Student: What catches my eye at this site is a tryptophan on one of the target's strands, a broad, greasy surface for a binder to press against. The target is the Activator of Hsp90 ATPase homologue 1/2-like C-terminal domain-containing protein, from Bacillales, with this sequence: MIATLQAAPMGATATFERYYTQPVDKVWAMLTDNALLAKWFPELRAQDLSAGGSMIFNLADGSSIVMGIKDIKVNSVLEYVWGNDSVRFELSPDTDGTRLLLIESISAITSHTAKDLSGWHVCLDVIGALLDGEELRNRKTVWEQWFTEYTRLVEGFRFTRTNRG
The binder is a 79-residue minibinder, which starts out as: QFSPEMQQLLIDMMMEMMFYMDDDDDDGDDDDEEEEEELSELYSVLQEIIDVYKNSGGDMDRARRIAEDYEERAERLSQ

Predicted complex (target, then binder):
């Protein structure tokens, strides 16, 4: 399911919603355990999983970006800095599985927003496949298809905001 | 050190690269060469952005222009 965009005074809020059949502790591990993170987001790792701690994003040139953790509640909430933005995961039990919200606070819509949203969309699909013991195949093609859709979503949102004056 | 805007740019491009690098899937002759060429270009653009930013003392305008030029080329090819 494509994310929803809602206007905010300075930018936008993007909300992704997913339902996984595994319990909350399994989904939480996908977000916080470095061995599991490596399976869907190899550049990203947890350095210090505490309030005021950090996530690390490793760059191709060997340098790193340190991303502060803004909120953490084990099995429930993980929120951290994401460049100019922030990403917040909220987990709750749903029947025998887990409801996940990914909420991105976008400080400004830019030419890069669609790539970021498409990336998160596909990451959530990959997480689901891994939880089911499967692999998402043809990830480049899948990402490109969603990038097209997110580009349309973002441009439509941007046009509406710009032309409201 | 990278500004938050530069961090966002790099993160977004690395996320794109991530999906190119996850699978060595089925061996399609021309498709494999095209994917390697696309990944190679994206990696090269990323390295150019990093190098330009670092060598210019943090010139975000130049870094952004390089990224925008790449995106325009990629969008044209997707149409």
């Amino acid at each position: 399911m494509i994310a929803t965009l809602q206007a905010a005074p300075m930018g936008a809020t993007a909300t992704f919603e997913r339902y996984y059949t595994q319990p909350v502790d399994k989904v939480w591990a996908m977000l916080t355990d470095n061995a599991l993170l490596a399976k869907w987001f190899p550049e990203l790792r947890a350095q210090d999983l505490s309030a005021g701690g950090s996530m690390i994003f490793n760059l191709a040139d060997g340098s790193s970006i340190v991303m502060g953790i803004k909120d953490i509640k084990v099995n429930s909430v993980l929120e951290y800095v994401w460049g100019n933005d922030s990403v917040r995961f909220e987990l709750s039990p749903d029947t025998d599985g887990t409801r996940l919200l990914l909420i991105e606070s976008i400080s400004a819509i830019t030419s890069h927003t669609a790539k970021d949203l498409s990336g998160w969309h596909v990451c959530l699909d990959v997480i689901g496949a891994l939880l089911d013991g499967e692999e998402l195949r043809n990830r480049k093609t899948v990402w490109e298809q969603w990038f097209t859709e997110y580009t349309r979503l973002v441009e439509g949102f941007r046009f509406t905001r710009t032309n409201r004056g | 050190q990278f500004s938050p805007e530069m961090q966002q740019l790099l993160i977004d491009m690395m996320m794109e690269m991530m999906f190119y690098m996850d699978d060595d899937d089925d061996d399609g002759d021309d498709d494999d060469e095209e994917e390697e060429e696309e990944l190679s270009e994206l990696y090269s653009v990323l390295q150019e952005i990093i190098d330009v930013y670092k060598n210019s003392g943090g010139d975000m305008d130049r870094a952004r222009r390089i990224a925008e030029d790449y995106e325009e080329r990629a969008e044209r090819l997707s149409q």
How does that starting design meet the tryptophan?

Tutor: That tryptophan is the target's W82, and the binder's I11 and M15 both pack on it from helix 1. The same helix lays L10 and M14 against the target's L59 and F19 against V122. Around this greasy strip the target is charged: K115, R139 and K140 are basic, while D116, D61 and E43 are acidic. Helices 2 and 3 of the binder add contacts at the edges. Both the structures and the effects on binding come from a prediction model scoring the interface, not from measurement.

Student: Let's start in helix 1, with D to S at position 12, together with D to E at position 25 in the loop. If both edits were made, would binding to the target suffer?

Tutor: No, binding is predicted to improve, so both edits are carried forward. In the starting design, D12 packs on the target's H112 and D116, with its negative charge close to D116's. S12 still packs on H112 and now hydrogen-bonds to D116. Removing that repulsion probably helps. Position 25 only grazes the target before and after, though the pair was tested together.

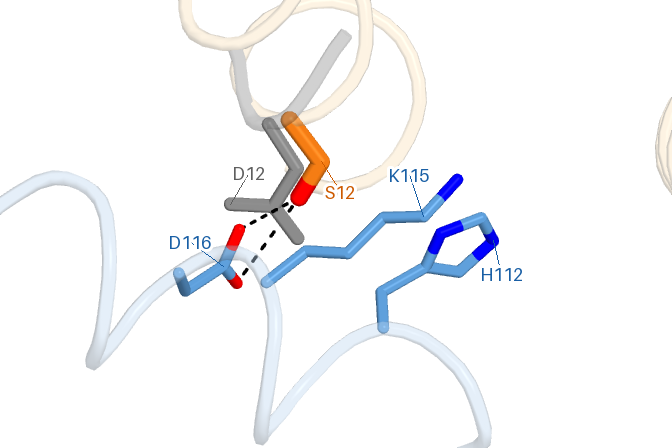
D to S at position 12, with the old side chain in gray, the new one in orange and the target's H112, K115 and D116 in blue. Here and below, any dashes link polar atoms that lie close in one sampled model; the discussion ignores those that don't recur across predictions.

Student: So the parent sequence now has S12 and E25. One turn earlier in helix 1 is Q8. Does Q to S at position 8 make this binder stickier to the target?

Tutor: Yes, stickier, by the model's prediction, and S8 joins the parent sequence. The contacts don't explain why. Q8 packs on the target's G83 and hydrogen-bonds to D116 and to the backbone of N84; S8 keeps only the bond to N84's backbone. What we can say is that the small side chain retains one polar contact and is still preferred.

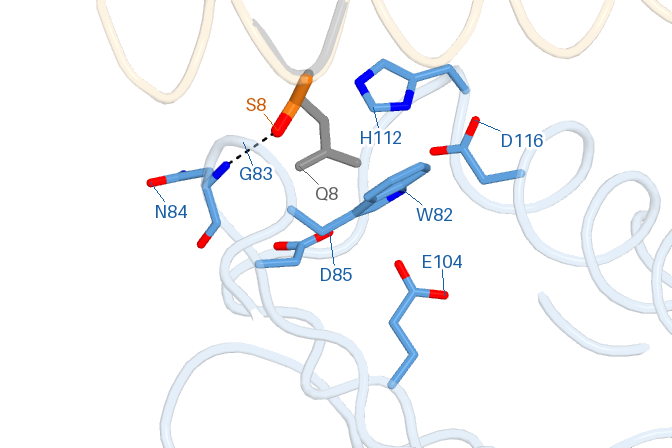
Q to S at position 8, shown with the target's W82, G83, N84, D85, E104, H112 and D116.

Student: M14 is also in helix 1, facing a greasy patch with an acid beside it. Can you tell me whether M to R at position 14 is better, worse or the same as the parent sequence for binding?

Tutor: Worse, according to the prediction, so M14 stays. M14 packs on the target's E43, F57, L59 and A60. R14 forms a salt bridge with E43 and still touches F57, but it loses L59 and A60. The new charge pair probably doesn't repay the lost packing.

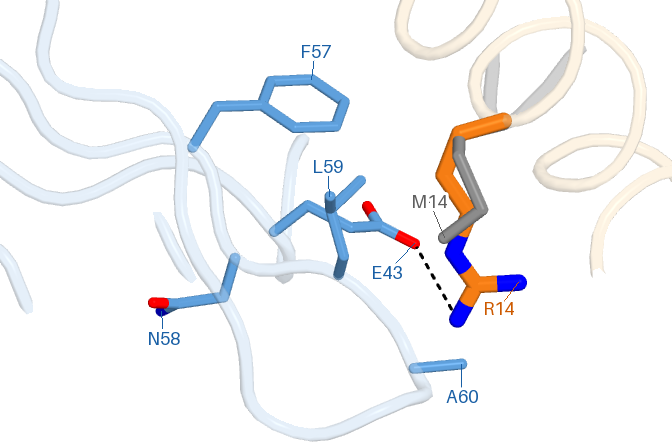
M to R at position 14, shown with the target's E43, F57, N58, L59 and A60.

Student: Next to it is M15, one of the two residues on W82. Is the mutant with M to I at position 15 a stronger binder?

Tutor: No, it's predicted to be a weaker one, and M15 is kept. M15 reaches the target's F41, W82, G119 and W120, while I15 packs only on F41. Both side chains are greasy, so the likely problem is shape: isoleucine is shorter and branched, and it gives up both tryptophans.

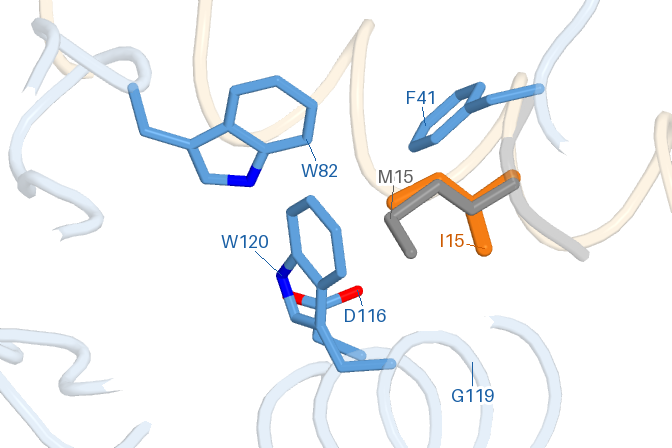
M to I at position 15, shown with the target's F41, W82, D116, G119 and W120.

Student: Now two edits in helix 1: L to H at position 10, which sits on L59, and D to Q at position 22, near R139. If they were made, would binding suffer?

Tutor: Yes, and the predicted loss is large, so neither edit is kept. H10 still packs on the target's L59 and adds A60, but the binder's M14 lets go of both. Q22 packs on R139 and hydrogen-bonds to it, where D22 bonds to R139's backbone. A more polar ring on a greasy patch and a lost negative charge beside an arginine could each hurt; the pair can't be separated.

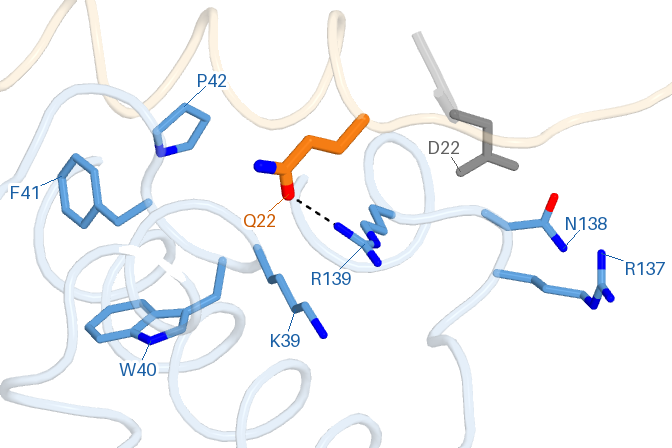
D to Q at position 22, shown with the target's K39, W40, F41, P42, R137, N138 and R139.

Student: I11 is the other residue on W82. Does I to V at position 11, made along with D to A at position 22, make the binder stickier?

Tutor: No, less sticky, the model predicts, and the parent sequence is unchanged. V11 still packs on the target's F57 and W82 but no longer on I65, and A22 has no steady contact where D22 bonds to R139's backbone. Both new side chains are smaller, so lost reach is a fair guess, without knowing which edit costs more.

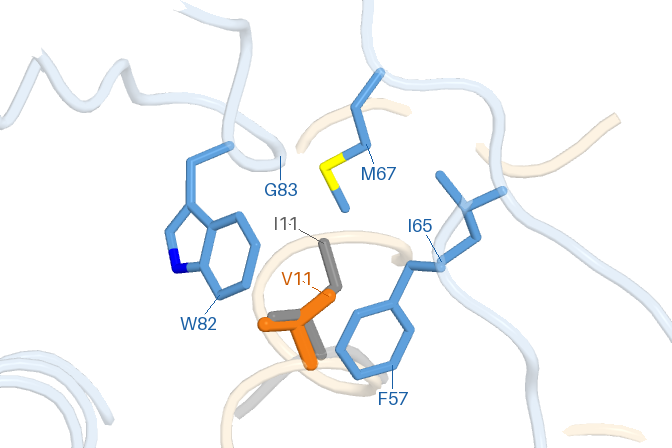
I to V at position 11, shown with the target's F57, I65, M67, W82 and G83.

Student: What about the start of helix 1, with P to V at position 4, combined with F to Y at position 19 further along? Is that mutant better, worse or the same as the parent sequence?

Tutor: Much worse, by prediction, and both edits are dropped. P4 packs on the target's N84 and shares a backbone-to-backbone hydrogen bond with it; V4 packs on N84 and G83 but loses that bond. Y19 keeps all of F19's packing, on G119, V122, R139 and W143, and adds a hydrogen bond to G119's backbone. The lost bond at position 4 may matter, but the contacts don't account for so large a drop.

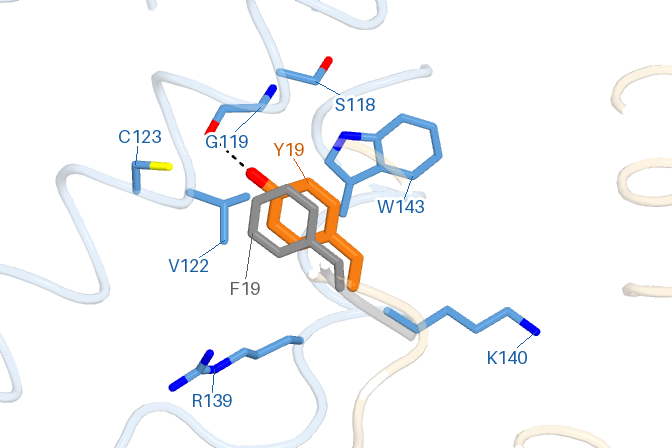
F to Y at position 19, shown with the target's S118, G119, V122, C123, R139, K140 and W143.

Student: Here are two gentle edits that keep the charge: E to D at position 5 in helix 1, and E to D at position 25 in the loop. Is this mutant a stronger binder?

Tutor: No, it's expected to bind more weakly, so E5 and E25 remain. D5 gains a hydrogen bond to the target's N84, which E5 hardly touches. In the parent sequence E25 makes a salt bridge with R137, although E135 is also nearby; D25 makes no steady contact. The shorter acid probably falls short of R137, though the two edits were tested only as a pair.

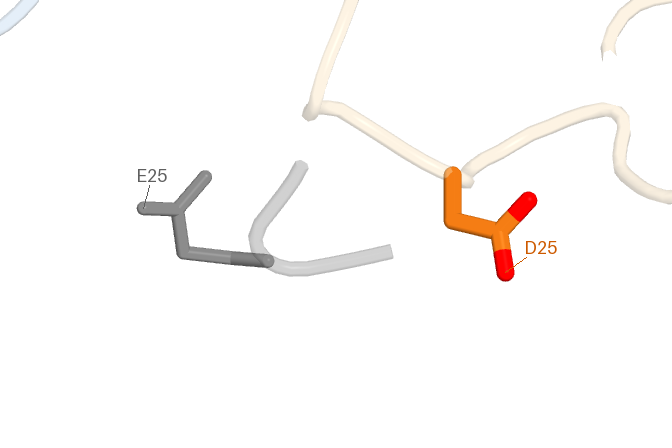
E to D at position 25, with the old binder laid onto the new pose and no target residue close enough to be drawn.

Student: Turning to helix 2, E38 pairs with K140 but also sits near the acidic E144. If E to S were made at position 38, would binding suffer?

Tutor: Yes, binding is predicted to suffer, and E38 stays. S38 has no steady contact with the target, so the salt bridge with K140 goes, along with the repulsion from E144. The binder's E35 picks up a salt bridge with K140, yet the mutant still ranks lower. The likely reason is the loss of a negative charge beside a lysine.

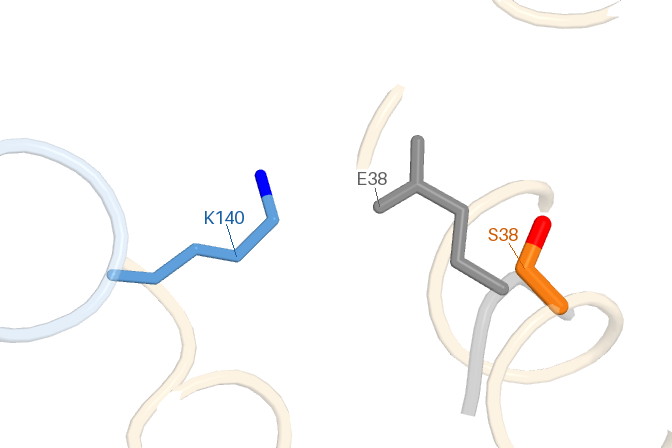
E to S at position 38, shown with the target's K140.

Student: Back to position 4, this time P to Y, paired with E to S at position 16 in the middle of helix 1. Does that make the binder stickier?

Tutor: No, less sticky in the model's view, and the parent sequence stands. Y4 packs on the target's G83 and N84 but loses the backbone hydrogen bond to N84. S16 makes no steady contact, whereas E16 packs on W143 and K115 and forms a salt bridge with K115. Losing that charge pair is a plausible cause, but position 4 changed too.

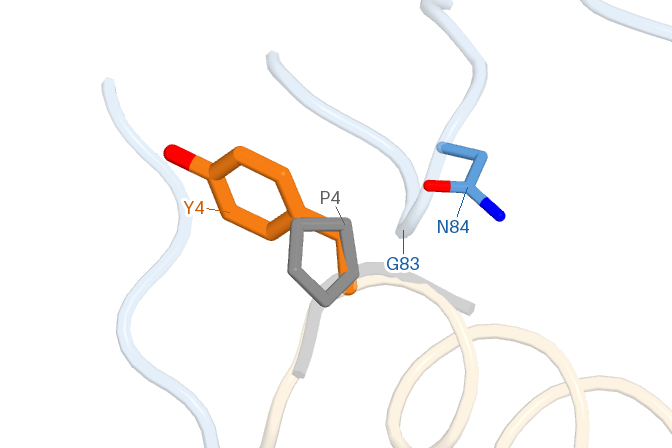
P to Y at position 4, shown with the target's G83 and N84.

Student: Now the two ends of the binder: F to W at position 2, in the loop before helix 1, and E to Q at position 71 in helix 3. Better, worse or the same as the parent sequence?

Tutor: About the same, as predicted, so the parent sequence isn't replaced. W2 packs on the target's L59 just as F2 does, one large aromatic ring for another. E71 hydrogen-bonds to S111, and Q71 does so through S111's backbone. With the main contacts at both positions largely preserved, a level result makes sense.

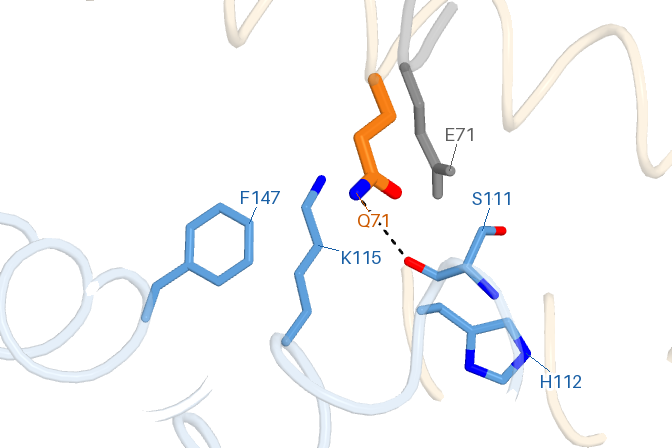
E to Q at position 71, shown with the target's S111, H112, K115 and F147.

Student: Position 8 again, with S to D, plus E to V at position 35 in helix 2. Is this mutant a stronger binder?

Tutor: No, it's a much weaker one by prediction, and both edits are left out. D8 packs on the target's G83 but loses S8's hydrogen bond to N84's backbone, and its charge lies close to D85's. V35 hardly touches K140, where E35 packs. An acid facing an acid is the likeliest trouble, though the second edit may contribute.

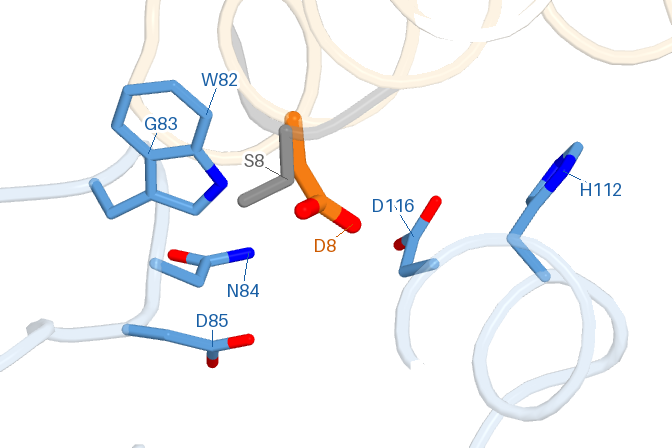
S to D at position 8, shown with the target's W82, G83, N84, D85, H112 and D116.

Student: Let's revisit position 14, this time with M to Q, together with Q to F at position 47 in helix 2. If both were made, would binding suffer?

Tutor: No, binding is predicted to improve, and both edits enter the parent sequence. Q14 still packs on the target's F57, L59 and A60, leaves E43, and hydrogen-bonds to the backbone of N58 and A60. F47 packs on A60 and D61, where Q47 barely reaches D61. Extra contact around A60 probably helps, but the gain belongs to the pair.

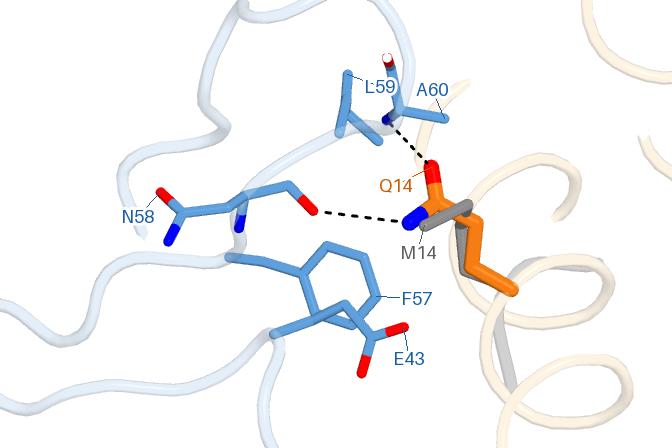
M to Q at position 14, shown with the target's E43, F57, N58, L59 and A60.

Student: With Q14 and F47 in place, consider F to V at position 2 and Y to W at position 20, late in helix 1. Does that make the binder stickier?

Tutor: No, far less sticky, the model predicts, so F2 and Y20 stay. V2 has no steady contact with the target, while F2 packs on L59. W20 packs on K140 just as Y20 does. The smaller V2 probably can't reach L59, but position 20 can't be ruled out.

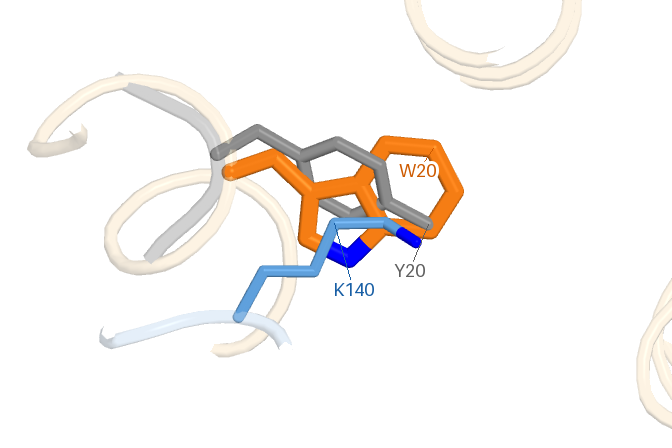
Y to W at position 20, shown with the target's K140.

Student: What about L to G at position 10 and S to R at position 12, both in helix 1? Is that mutant better, worse or the same as the parent sequence?

Tutor: Worse, by prediction, and neither edit is carried forward. G10 barely meets the target's L59, on which L10 packs. R12 packs on H112 and D116 but loses S12's hydrogen bond to D116. Glycine has no side chain to cover L59, which is a likely cost, though the edits aren't separated.

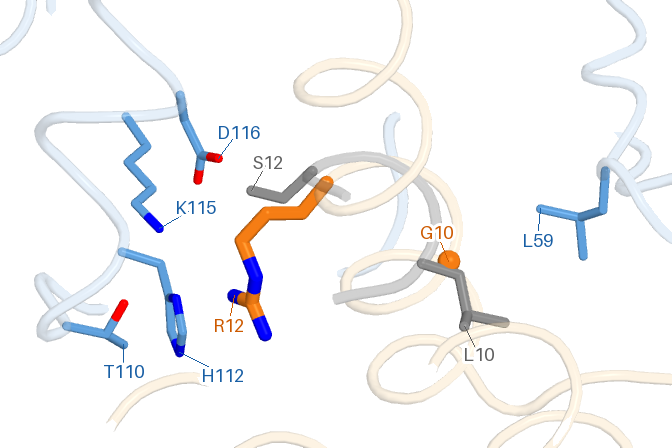
L to G at position 10 and S to R at position 12, shown with the target's L59, T110, H112, K115 and D116.

Student: In helix 2, take L to M at position 46 and I to F at position 50. Both stay greasy. Is this mutant a stronger binder?

Tutor: No, it's predicted to be weaker, and L46 and I50 are kept. On paper it gains: M46 packs on the target's A60, which L46 barely meets, and F50 adds L59 to I50's contact with D61. The contacts don't explain the loss.

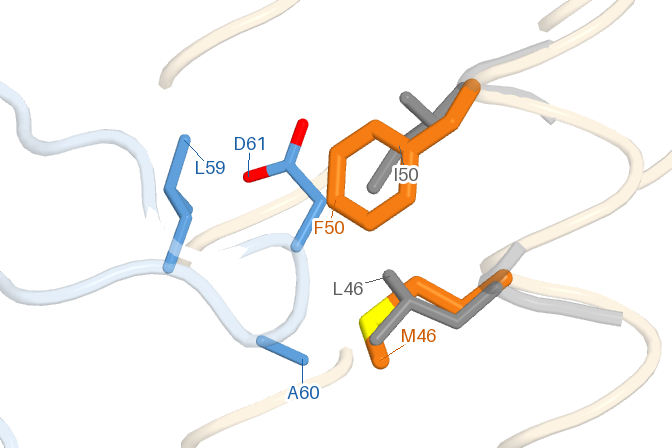
L to M at position 46 and I to F at position 50, shown with the target's L59, A60 and D61.

Student: Which sequence stands as the best overall, then?

Tutor: The one with S8, S12, Q14, E25 and F47, predicted to bind far better than the starting design. Whether it truly binds is unknown. Here is the best sequence: QFSPEMQSLLISMQMEMMFYMDDDEDDGDDDDEEEEEELSELYSVLFEIIDVYKNSGGDMDRARRIAEDYEERAERLSQ

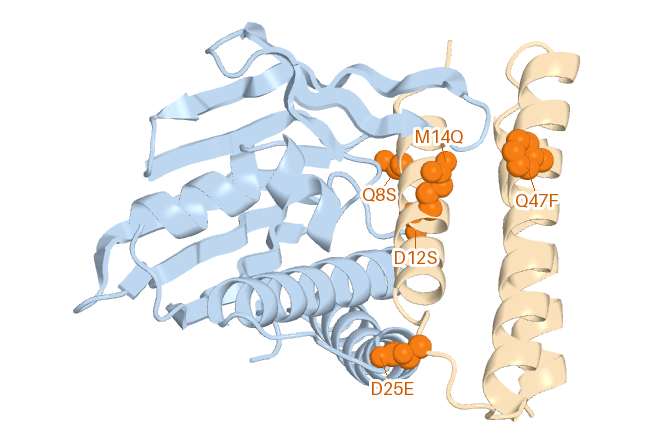
The whole final complex, with the target in pale blue, the binder in pale orange and the side chains that differ from the start as orange spheres.

Student: What does this target want from a binder?

Tutor: The predictions favor a helix 1 with a greasy face. M15 is the clearest case: a long, flexible side chain there spans F41, G119 and W120, and trimming it alone is costly. L10 on L59 and I11 on F57, I65 and W82 look important too, and F2 wants a large aromatic ring over L59, though those positions were only tested in pairs.

Position 14 should keep its cover of L59 and A60. Polar Q14 manages that and R14 doesn't, although Q14 was only tried with F47. Near D116 and D85, small, uncharged serines at positions 12 and 8 are favored over acids.

Beside the target's basic residues, the binder should stay acidic. E38 at K140 has the firmest support, having been tested alone; E16 at K115 and D22 at R139 fit the same pattern with less certainty. P4 is best left alone, since both replacements lose its backbone bond to N84 and rank lower, each alongside another edit.

The things to avoid are acids facing acids, shortened side chains on the greasy strip, and trusting contact alone: some mutants gain contacts and are still predicted to bind worse.